Engineer: One aspartate stands out on the target, a J domain-containing protein: it meets a lysine, a tyrosine and a leucine of the starting nanobody. Numbering runs sequentially along each chain, with no antibody scheme.

The target is: MNYYDILGVDENADSESIKKAYKKLAKKHHPDLNPENVKSSEEHFKKINEAYHVLIDDKEREKYDQFGSEYIPRKAPQWQATNVWTGTWDYIR

The starting binder is: QVQLVESGGGLVQAGGSLRLSCAASGSSFIILSPGWYRQAPGKQRELVAVILPGDPTYYADSVEGRSTISSDNAKNTVYLQLSSLKPEDTAVYYCNAYAFDRRNYGDLLKYWGQGTQVTVSS

Modelled complex:
Amino acid sequence: MNYYDILGVDENADSESIKKAYKKLAKKHHPDLNPENVKSSEEHFKKINEAYHVLIDDKEREKYDQFGSEYIPRKAPQWQATNVWTGTWDYIR
Amino acid sequence: QVQLVESGGGLVQAGGSLRLSCAASGSSFIILSPGWYRQAPGKQRELVAVILPGDPTYYADSVEGRSTISSDNAKNTVYLQLSSLKPEDTAVYYCNAYAFDRRNYGDLLKYWGQGTQVTVSS
């Protein structure tokens, strides 16, 4: 399944459509809200998050559209490990 | 690697309030959906509150109306405000979150803090 299929959106979907689909699916498959099916929910949740974070980033989406099934999210060699935190709790906000 | 560290626990009288904090540290990570669980003596760990992707918050029925989860993304910190505390709220409170490396969205893992004790006296 490609990332558009995972999110249930058209390959021409705009960022707002991608965000709406992601929020709905992330809530539906969130492992904390599905305690009876944690392993299955966690697998869905991981796939949904991967699809979203690629498709919502214009540059990564362009690479994905170009390479299709051969696209591999890769570590950027220029990032640095530091004690300064660079993460976000919920960057969708 | 992500580390989550809770603070703000302690002893409080029934009817009182506490604010728990969870600071995230590490490098090159994105934290998704931070939340709180708790475990009372002799009981199973249970969900207290979670921030879902896209802003919605979810609260367990036992704390609905008496708790607020919030975040300060600039400080990599999530908070749990507890009010109208009852003796049955006595537990170790654990921060948790899913996180991944910015460079590899497929490595999403769940991380846990070591917990902070909340004790509510009658």

Analyst: Every structure and outcome here is computed, and none is experimentally confirmed. That aspartate, target Asp32, forms a salt bridge with binder Lys110, hydrogen-bonds to Tyr37 and rests against Leu47. Nearby, target Phe45 contacts binder Pro53, Tyr98 and Leu108. Each design builds on the best so far, the incumbent.

Engineer: What do Tyr105→Arg and Lys110→Leu do in CDR3?

Analyst: The design scores far below the start. Tyr105 lies against target His53, whereas arginine finds no steady partner. Leu110 only grazes target Glu42 and cannot keep the Asp32 salt bridge, a plausible cost, though neither mutation is isolated.

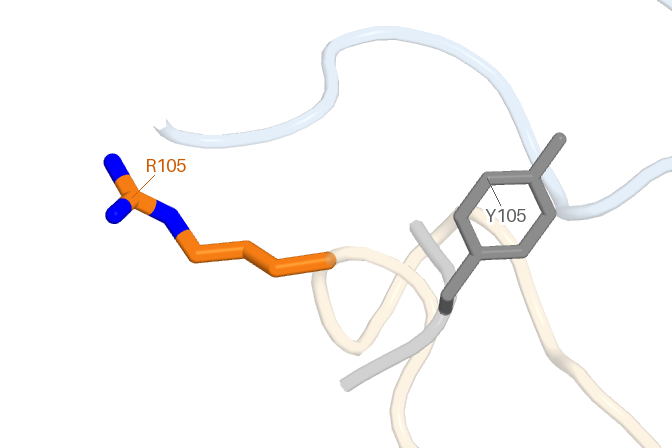
Tyr105→Arg with the old binder overlaid on the new pose and no target residue near enough to draw; close-ups show old side chains gray, new ones orange and target residues blue. Here and below, any dashes link polar atoms that lie close in one sampled model; the discussion ignores those that don't recur across predictions.

Engineer: And Ser33→Ile in CDR1, Tyr58→His in CDR2 and Tyr105→His?

Analyst: The modelled interaction gets much weaker. Isoleucine has no hydroxyl, and trades serine's hydrogen bond to target His30 for contact with Phe45 and Asn49. His58 keeps target Leu33, while His105 makes a backbone hydrogen bond with Lys46. The pose moves, and binder Tyr98 loses target Glu42.

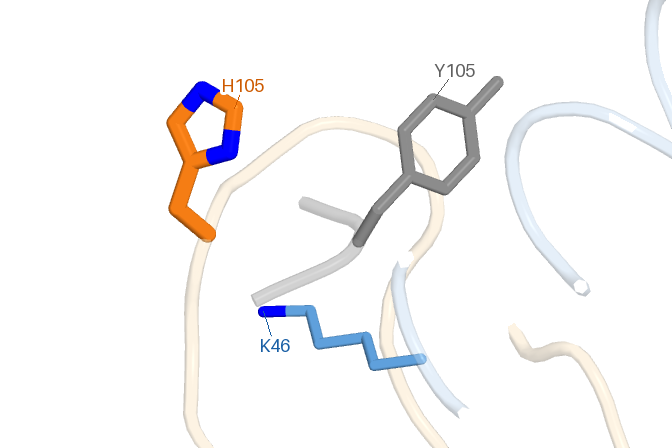
Tyr105→His beside target Lys46, with the old binder overlaid.

Engineer: How about Gly54→Leu in CDR2 with Phe100→Leu in CDR3?

Analyst: It scores about level, so the start remains the incumbent. Where glycine hardly reaches the target, Leu54 meets Lys19, Tyr22, Lys23, Tyr52 and Tyr91. Leu100 keeps target His53 and adds Asn49, which binder Leu108 loses. The extra contact brings no net gain.

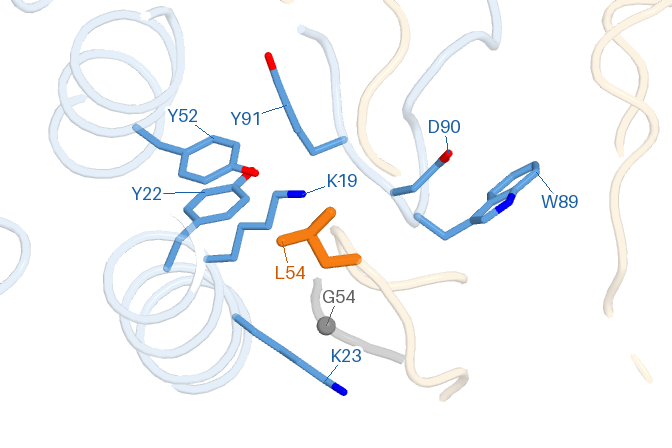
Gly54→Leu among target Lys19, Tyr22, Lys23, Tyr52 and Tyr91.

Engineer: What about Ser33→Tyr with Tyr98→Ile in CDR3?

Analyst: The pair is computed to be highly unfavorable. No reliable pose emerges, so the new contacts are unknown. Disrupting the hydrogen bonds from Ser33 to target His30 and from Tyr98 to target Glu42 is a possible cause.

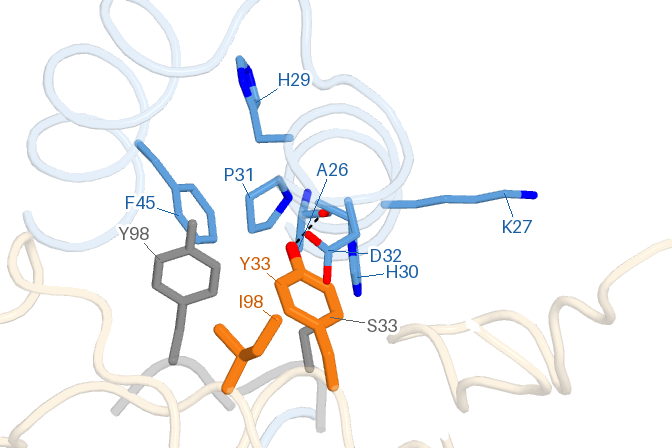
Ser33→Tyr and Tyr98→Ile with target His30, Pro31, Asp32 and Phe45.

Engineer: Suppose Ile31→Phe in CDR1 comes with Gly54→Leu and Tyr105→Leu.

Analyst: That scores above the start and becomes the incumbent. In a shifted pose, Phe31 keeps target Trp85, adds Asn83 and forms a backbone-to-backbone hydrogen bond with Val84. Leu54 lies against target Lys19, Tyr22 and Lys23, whose ring and aliphatic stems can suit leucine. Leu105 gives up target His53 for glancing contacts. The aromatic at 31 may help, but the credit belongs to the set.

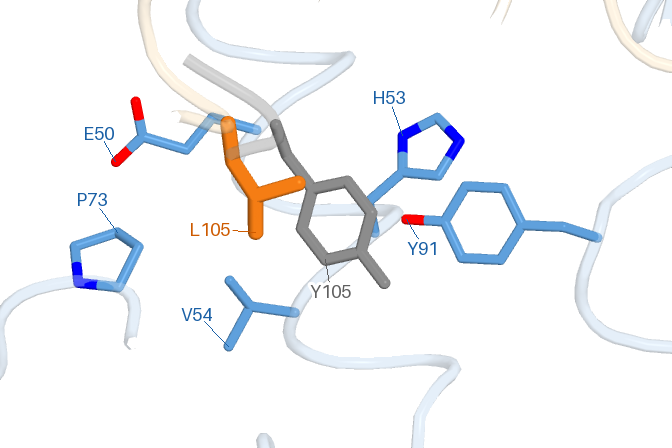
Tyr105→Leu near target His53, Val54, Pro73 and Tyr91.

Engineer: From there, what of Ser28→Ile in CDR1, Pro53→Thr in CDR2 and Leu105→Phe?

Analyst: The design falls far below the incumbent. Position 28 has no steady contact either way. Thr53 hydrogen-bonds to target Tyr22 but loses proline's packing with Ala26 and Phe45. That loss may outweigh Phe105's new packing with target Glu50, His53, Val54 and Pro73.

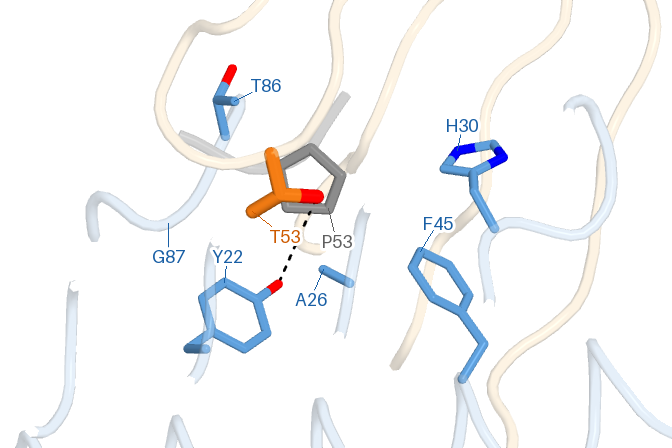
Pro53→Thr with target Tyr22, Ala26, His30 and Phe45.

Engineer: How do Pro56→Leu in CDR2, and Tyr98→Phe and Arg103→Tyr in CDR3, fare?

Analyst: They make the modelled interaction far weaker. Phe98 still meets target Pro31 and Phe45 but lacks the hydroxyl to bond with Glu42. Position 56 leaves target Lys23 and only brushes Lys27, while position 103 loosens its contact with Lys75. Any of these could contribute.

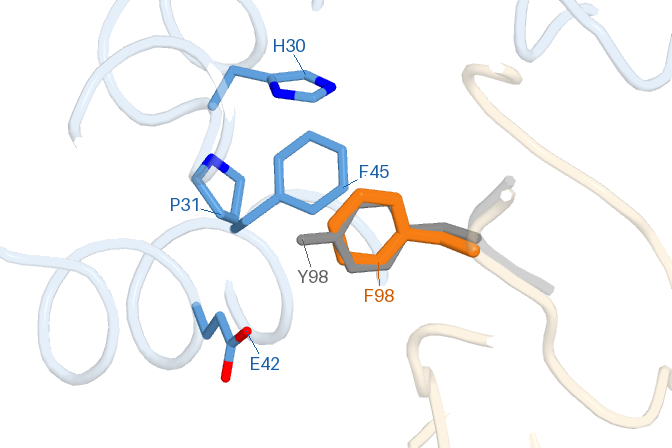
Tyr98→Phe with target His30, Pro31, Glu42 and Phe45.

Engineer: And Leu54→Tyr with Pro56→Tyr?

Analyst: These are computed to be very unfavorable. Tyr54 keeps leucine's partners and adds a hydrogen bond to target Tyr52, while position 56 moves from target Lys23 to Lys27. Binder Pro53 loses target Phe45 as the pose changes, so the bulky rings may displace the loop.

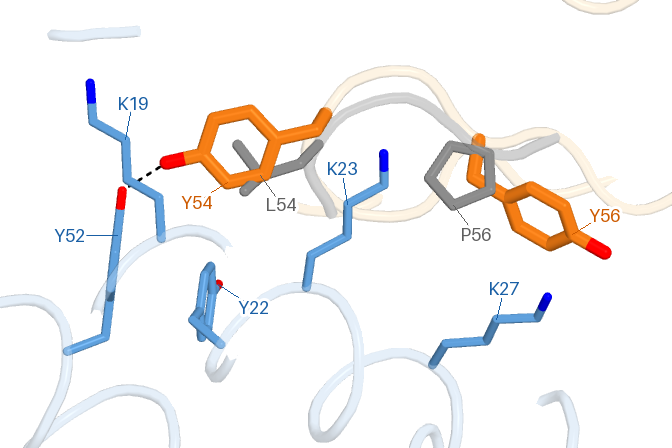
Leu54→Tyr and Pro56→Tyr with target Lys19, Tyr22, Lys23, Lys27 and Tyr52, with the old binder overlaid.

Engineer: What follows from Phe31→Leu and Leu32→Trp in CDR1, plus Arg103→His?

Analyst: The result scores far below the incumbent. Leu31 touches target Trp85 and Trp89 but loses Asn83 and the Val84 backbone bond. Trp32 keeps target Asn49 and reaches Phe45, which binder Tyr98 loses, perhaps through crowding. His103 lets go of target Lys75.

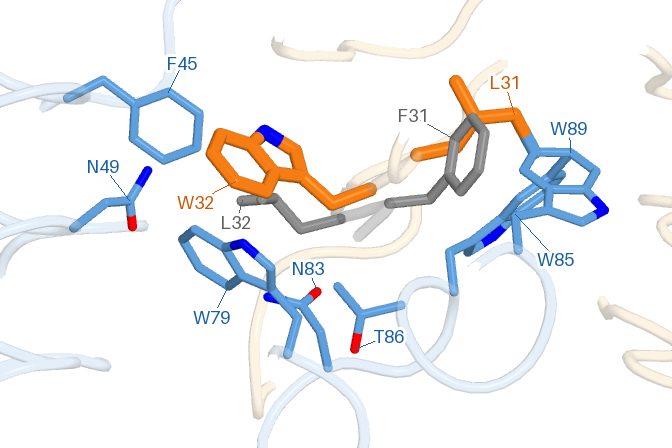
Phe31→Leu and Leu32→Trp with target Phe45, Asn49, Asn83, Trp85 and Trp89.

Engineer: Consider Leu54→Lys, with Ala97→Leu and Gly106→Gln in CDR3.

Analyst: The modelled interaction weakens sharply. Lys54 retains only target Lys23, and its charge may be unwelcome among those lysines. Leu97 loses alanine's contact with target Trp85, though Gln106 reaches Pro73. In the altered pose, binder Phe31 also loses Trp85, and Pro53 leaves target Tyr22 and Phe45.

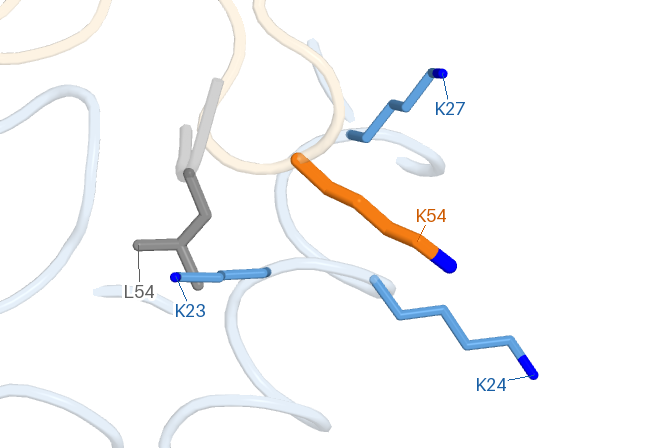
Leu54→Lys near target Lys23, Lys24 and Lys27, with the old binder overlaid.

Engineer: What about Phe29→Gln in CDR1 and Lys110→Tyr?

Analyst: It scores below the incumbent. Position 29 only skims the target before and after. Tyr110 replaces the salt bridge to target Asp32 with a hydrogen bond, suggesting that a neutral donor serves that carboxylate less well. Binder Arg103 also loses target Lys75.

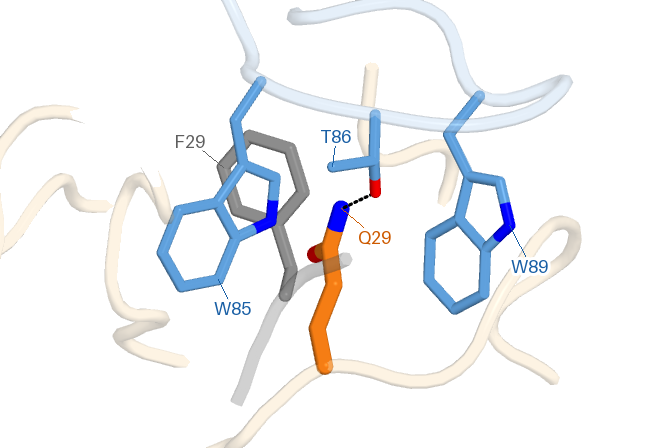
Phe29→Gln near target Trp85, Thr86 and Trp89, with the old binder overlaid.

Engineer: And Phe31→Tyr with Phe100→Lys?

Analyst: That combination is computed to be strongly unfavorable. Both mutations add polarity where phenylalanines meet the target, at Asn83 and Trp85 for position 31 and His53 for position 100. With no dependable pose, contacts cannot settle the cause.

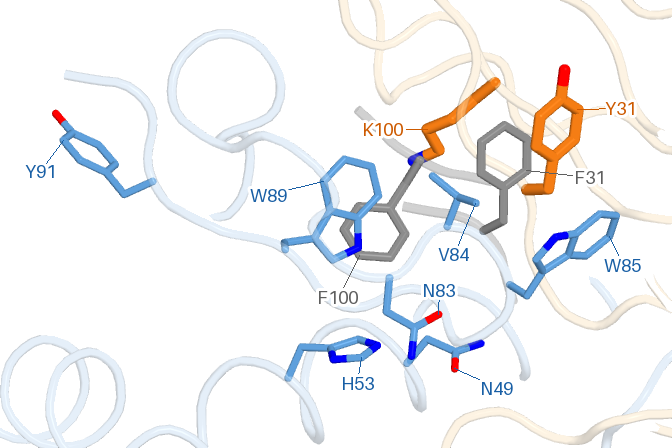
Phe31→Tyr and Phe100→Lys with target His53, Asn83, Val84 and Trp85.

Engineer: How about Asp55→Gly in CDR2 and Gly106→Ser?

Analyst: The modelled interaction gets stronger, and both mutations carry forward. Position 55 has no steady partner in either form, and position 106 still just grazes target Glu50, so direct contacts do not explain the gain. The pose shifts, possibly because adding and removing glycine changes which loop shapes are accessible.

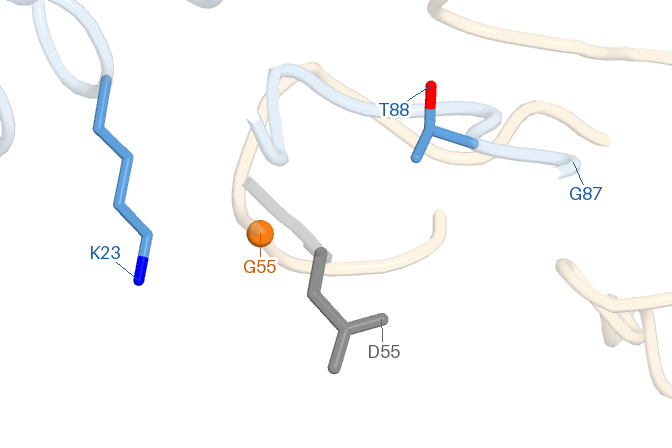
Asp55→Gly near target Lys23, Gly87 and Thr88.

Engineer: On that incumbent, what do Leu32→Val, Pro56→Ala and Phe100→Leu give?

Analyst: A design that scores below it. The shorter Val32 exchanges packing against target Phe45 for light touches, and Ala56 loses target Lys23. Leu100 still meets target His53. Thinner packing is a reasonable explanation.

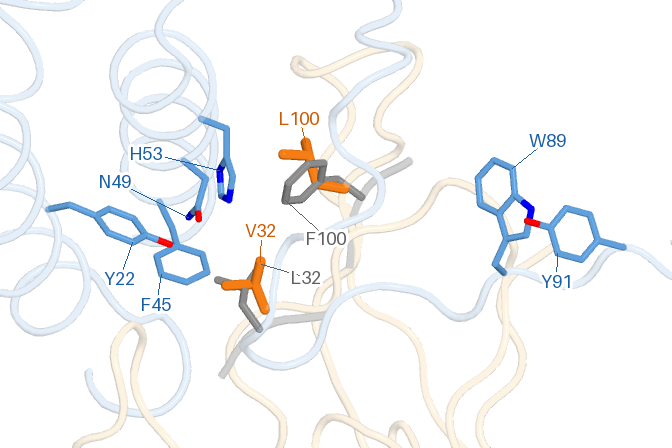
Leu32→Val and Phe100→Leu with target Tyr22, Phe45, Asn49 and His53.

Engineer: What of Phe29→Val and Pro34→Met in CDR1, with Phe100→Leu?

Analyst: They are computed to be highly unfavorable. Position 29 remains without a steady partner. Position 34 switches from target Trp89 to Trp85, and position 100 from His53 to Lys46. CDR2 is disturbed too: binder Leu52 loses target Leu33, and Pro53 loses Tyr22 and Ala26.

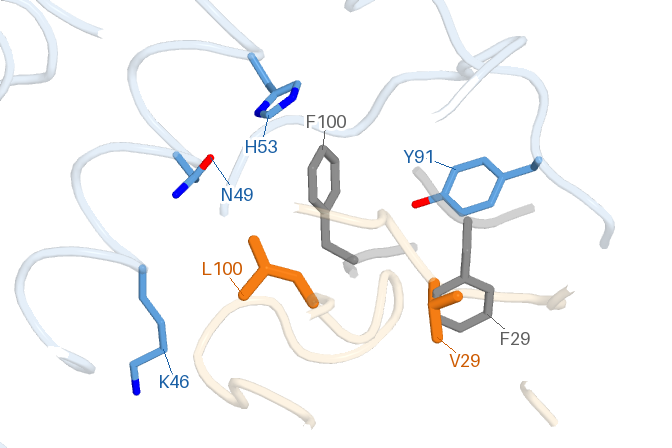
Phe100→Leu and Phe29→Val with target Lys46, Asn49, His53 and Tyr91.

Engineer: And Leu32→Val with Asp101→Ser in CDR3?

Analyst: The modelled interaction is essentially unchanged, and the incumbent stays. Val32 again merely brushes target Phe45 and its surroundings, while position 101 has no steady contact either way. Valine thus seems tolerable, which points the earlier Val32 design's decline toward its other mutations or their combination.

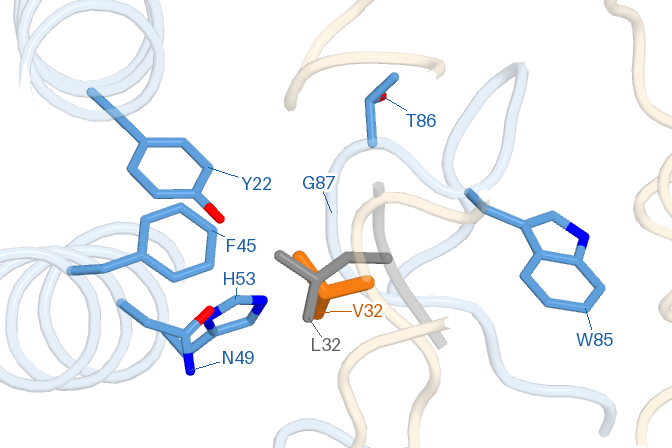
Leu32→Val with target Tyr22, Phe45, Asn49 and His53.

Engineer: What happens with just Pro34→Met and Phe100→Leu?

Analyst: The pair scores far below the incumbent. Met34 again trades target Trp89 for Trp85, Leu100 leaves target His53 and scarcely reaches Lys46, and binder Pro53 loses target Ala26 and Phe45. The drop therefore does not require Phe29→Val. Since Leu100 also appears in a level design, losing the rigid proline is the likelier cause, though it is never changed alone.

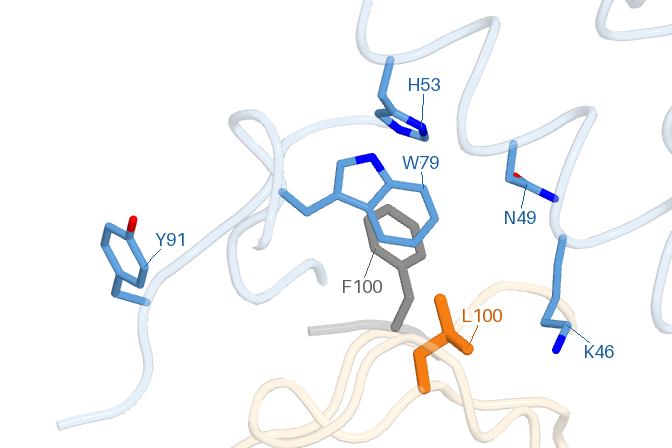
Phe100→Leu with target Lys46, Asn49, His53, Trp79 and Tyr91.

Engineer: Which design comes out best overall?

Analyst: The one carrying Ile31→Phe, Gly54→Leu, Asp55→Gly, Tyr105→Leu and Gly106→Ser. It scores above the start, and its interface is predicted with confidence.

Its sequence is: QVQLVESGGGLVQAGGSLRLSCAASGSSFIFLSPGWYRQAPGKQRELVAVILPLGPTYYADSVEGRSTISSDNAKNTVYLQLSSLKPEDTAVYYCNAYAFDRRNLSDLLKYWGQGTQVTVSS

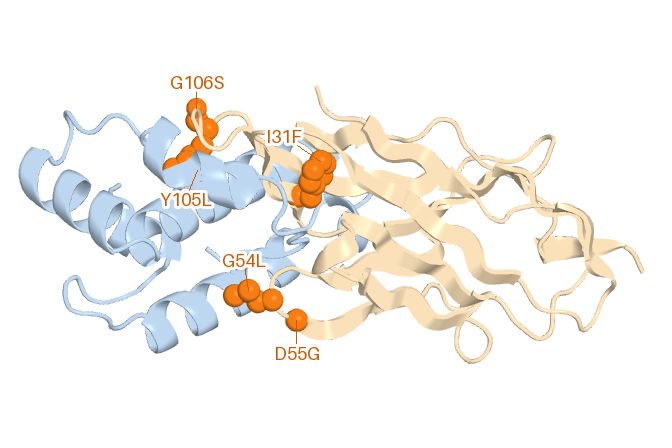
The final complex, with the target pale blue, the binder pale orange and side chains that differ from the start as orange spheres.

Engineer: So what does this target want from a binder?

Analyst: Because mutations come in groups, preferences at single positions are inferences. The predictions favor keeping the polar anchors: positive Lys110 and the Tyr37 hydroxyl for target Asp32, small Ser33 for target His30, and Tyr98 for target Glu42.

Around these, they favor nonpolar side chains of fitting size. Binder Pro53 sits against target Tyr22, Ala26 and Phe45, Leu52 against His30 and Leu33, and Leu54 along Lys19 and Lys23. Binder Leu108 also covers target Phe45, and Phe100 meets His53. In the final pose, binder Phe31, Pro34 and the small Ala97 gather around target Trp89, although contacts with that end of the target vary between designs.

The predictions disfavor combinations that remove the anchors, replace the binder prolines at 34, 53 or 56, put lysine at 54 or 100, or add large rings at 32, 33 or 56. Extra contact tends not to pay when it pulls Pro53 or Tyr98 away from target Phe45.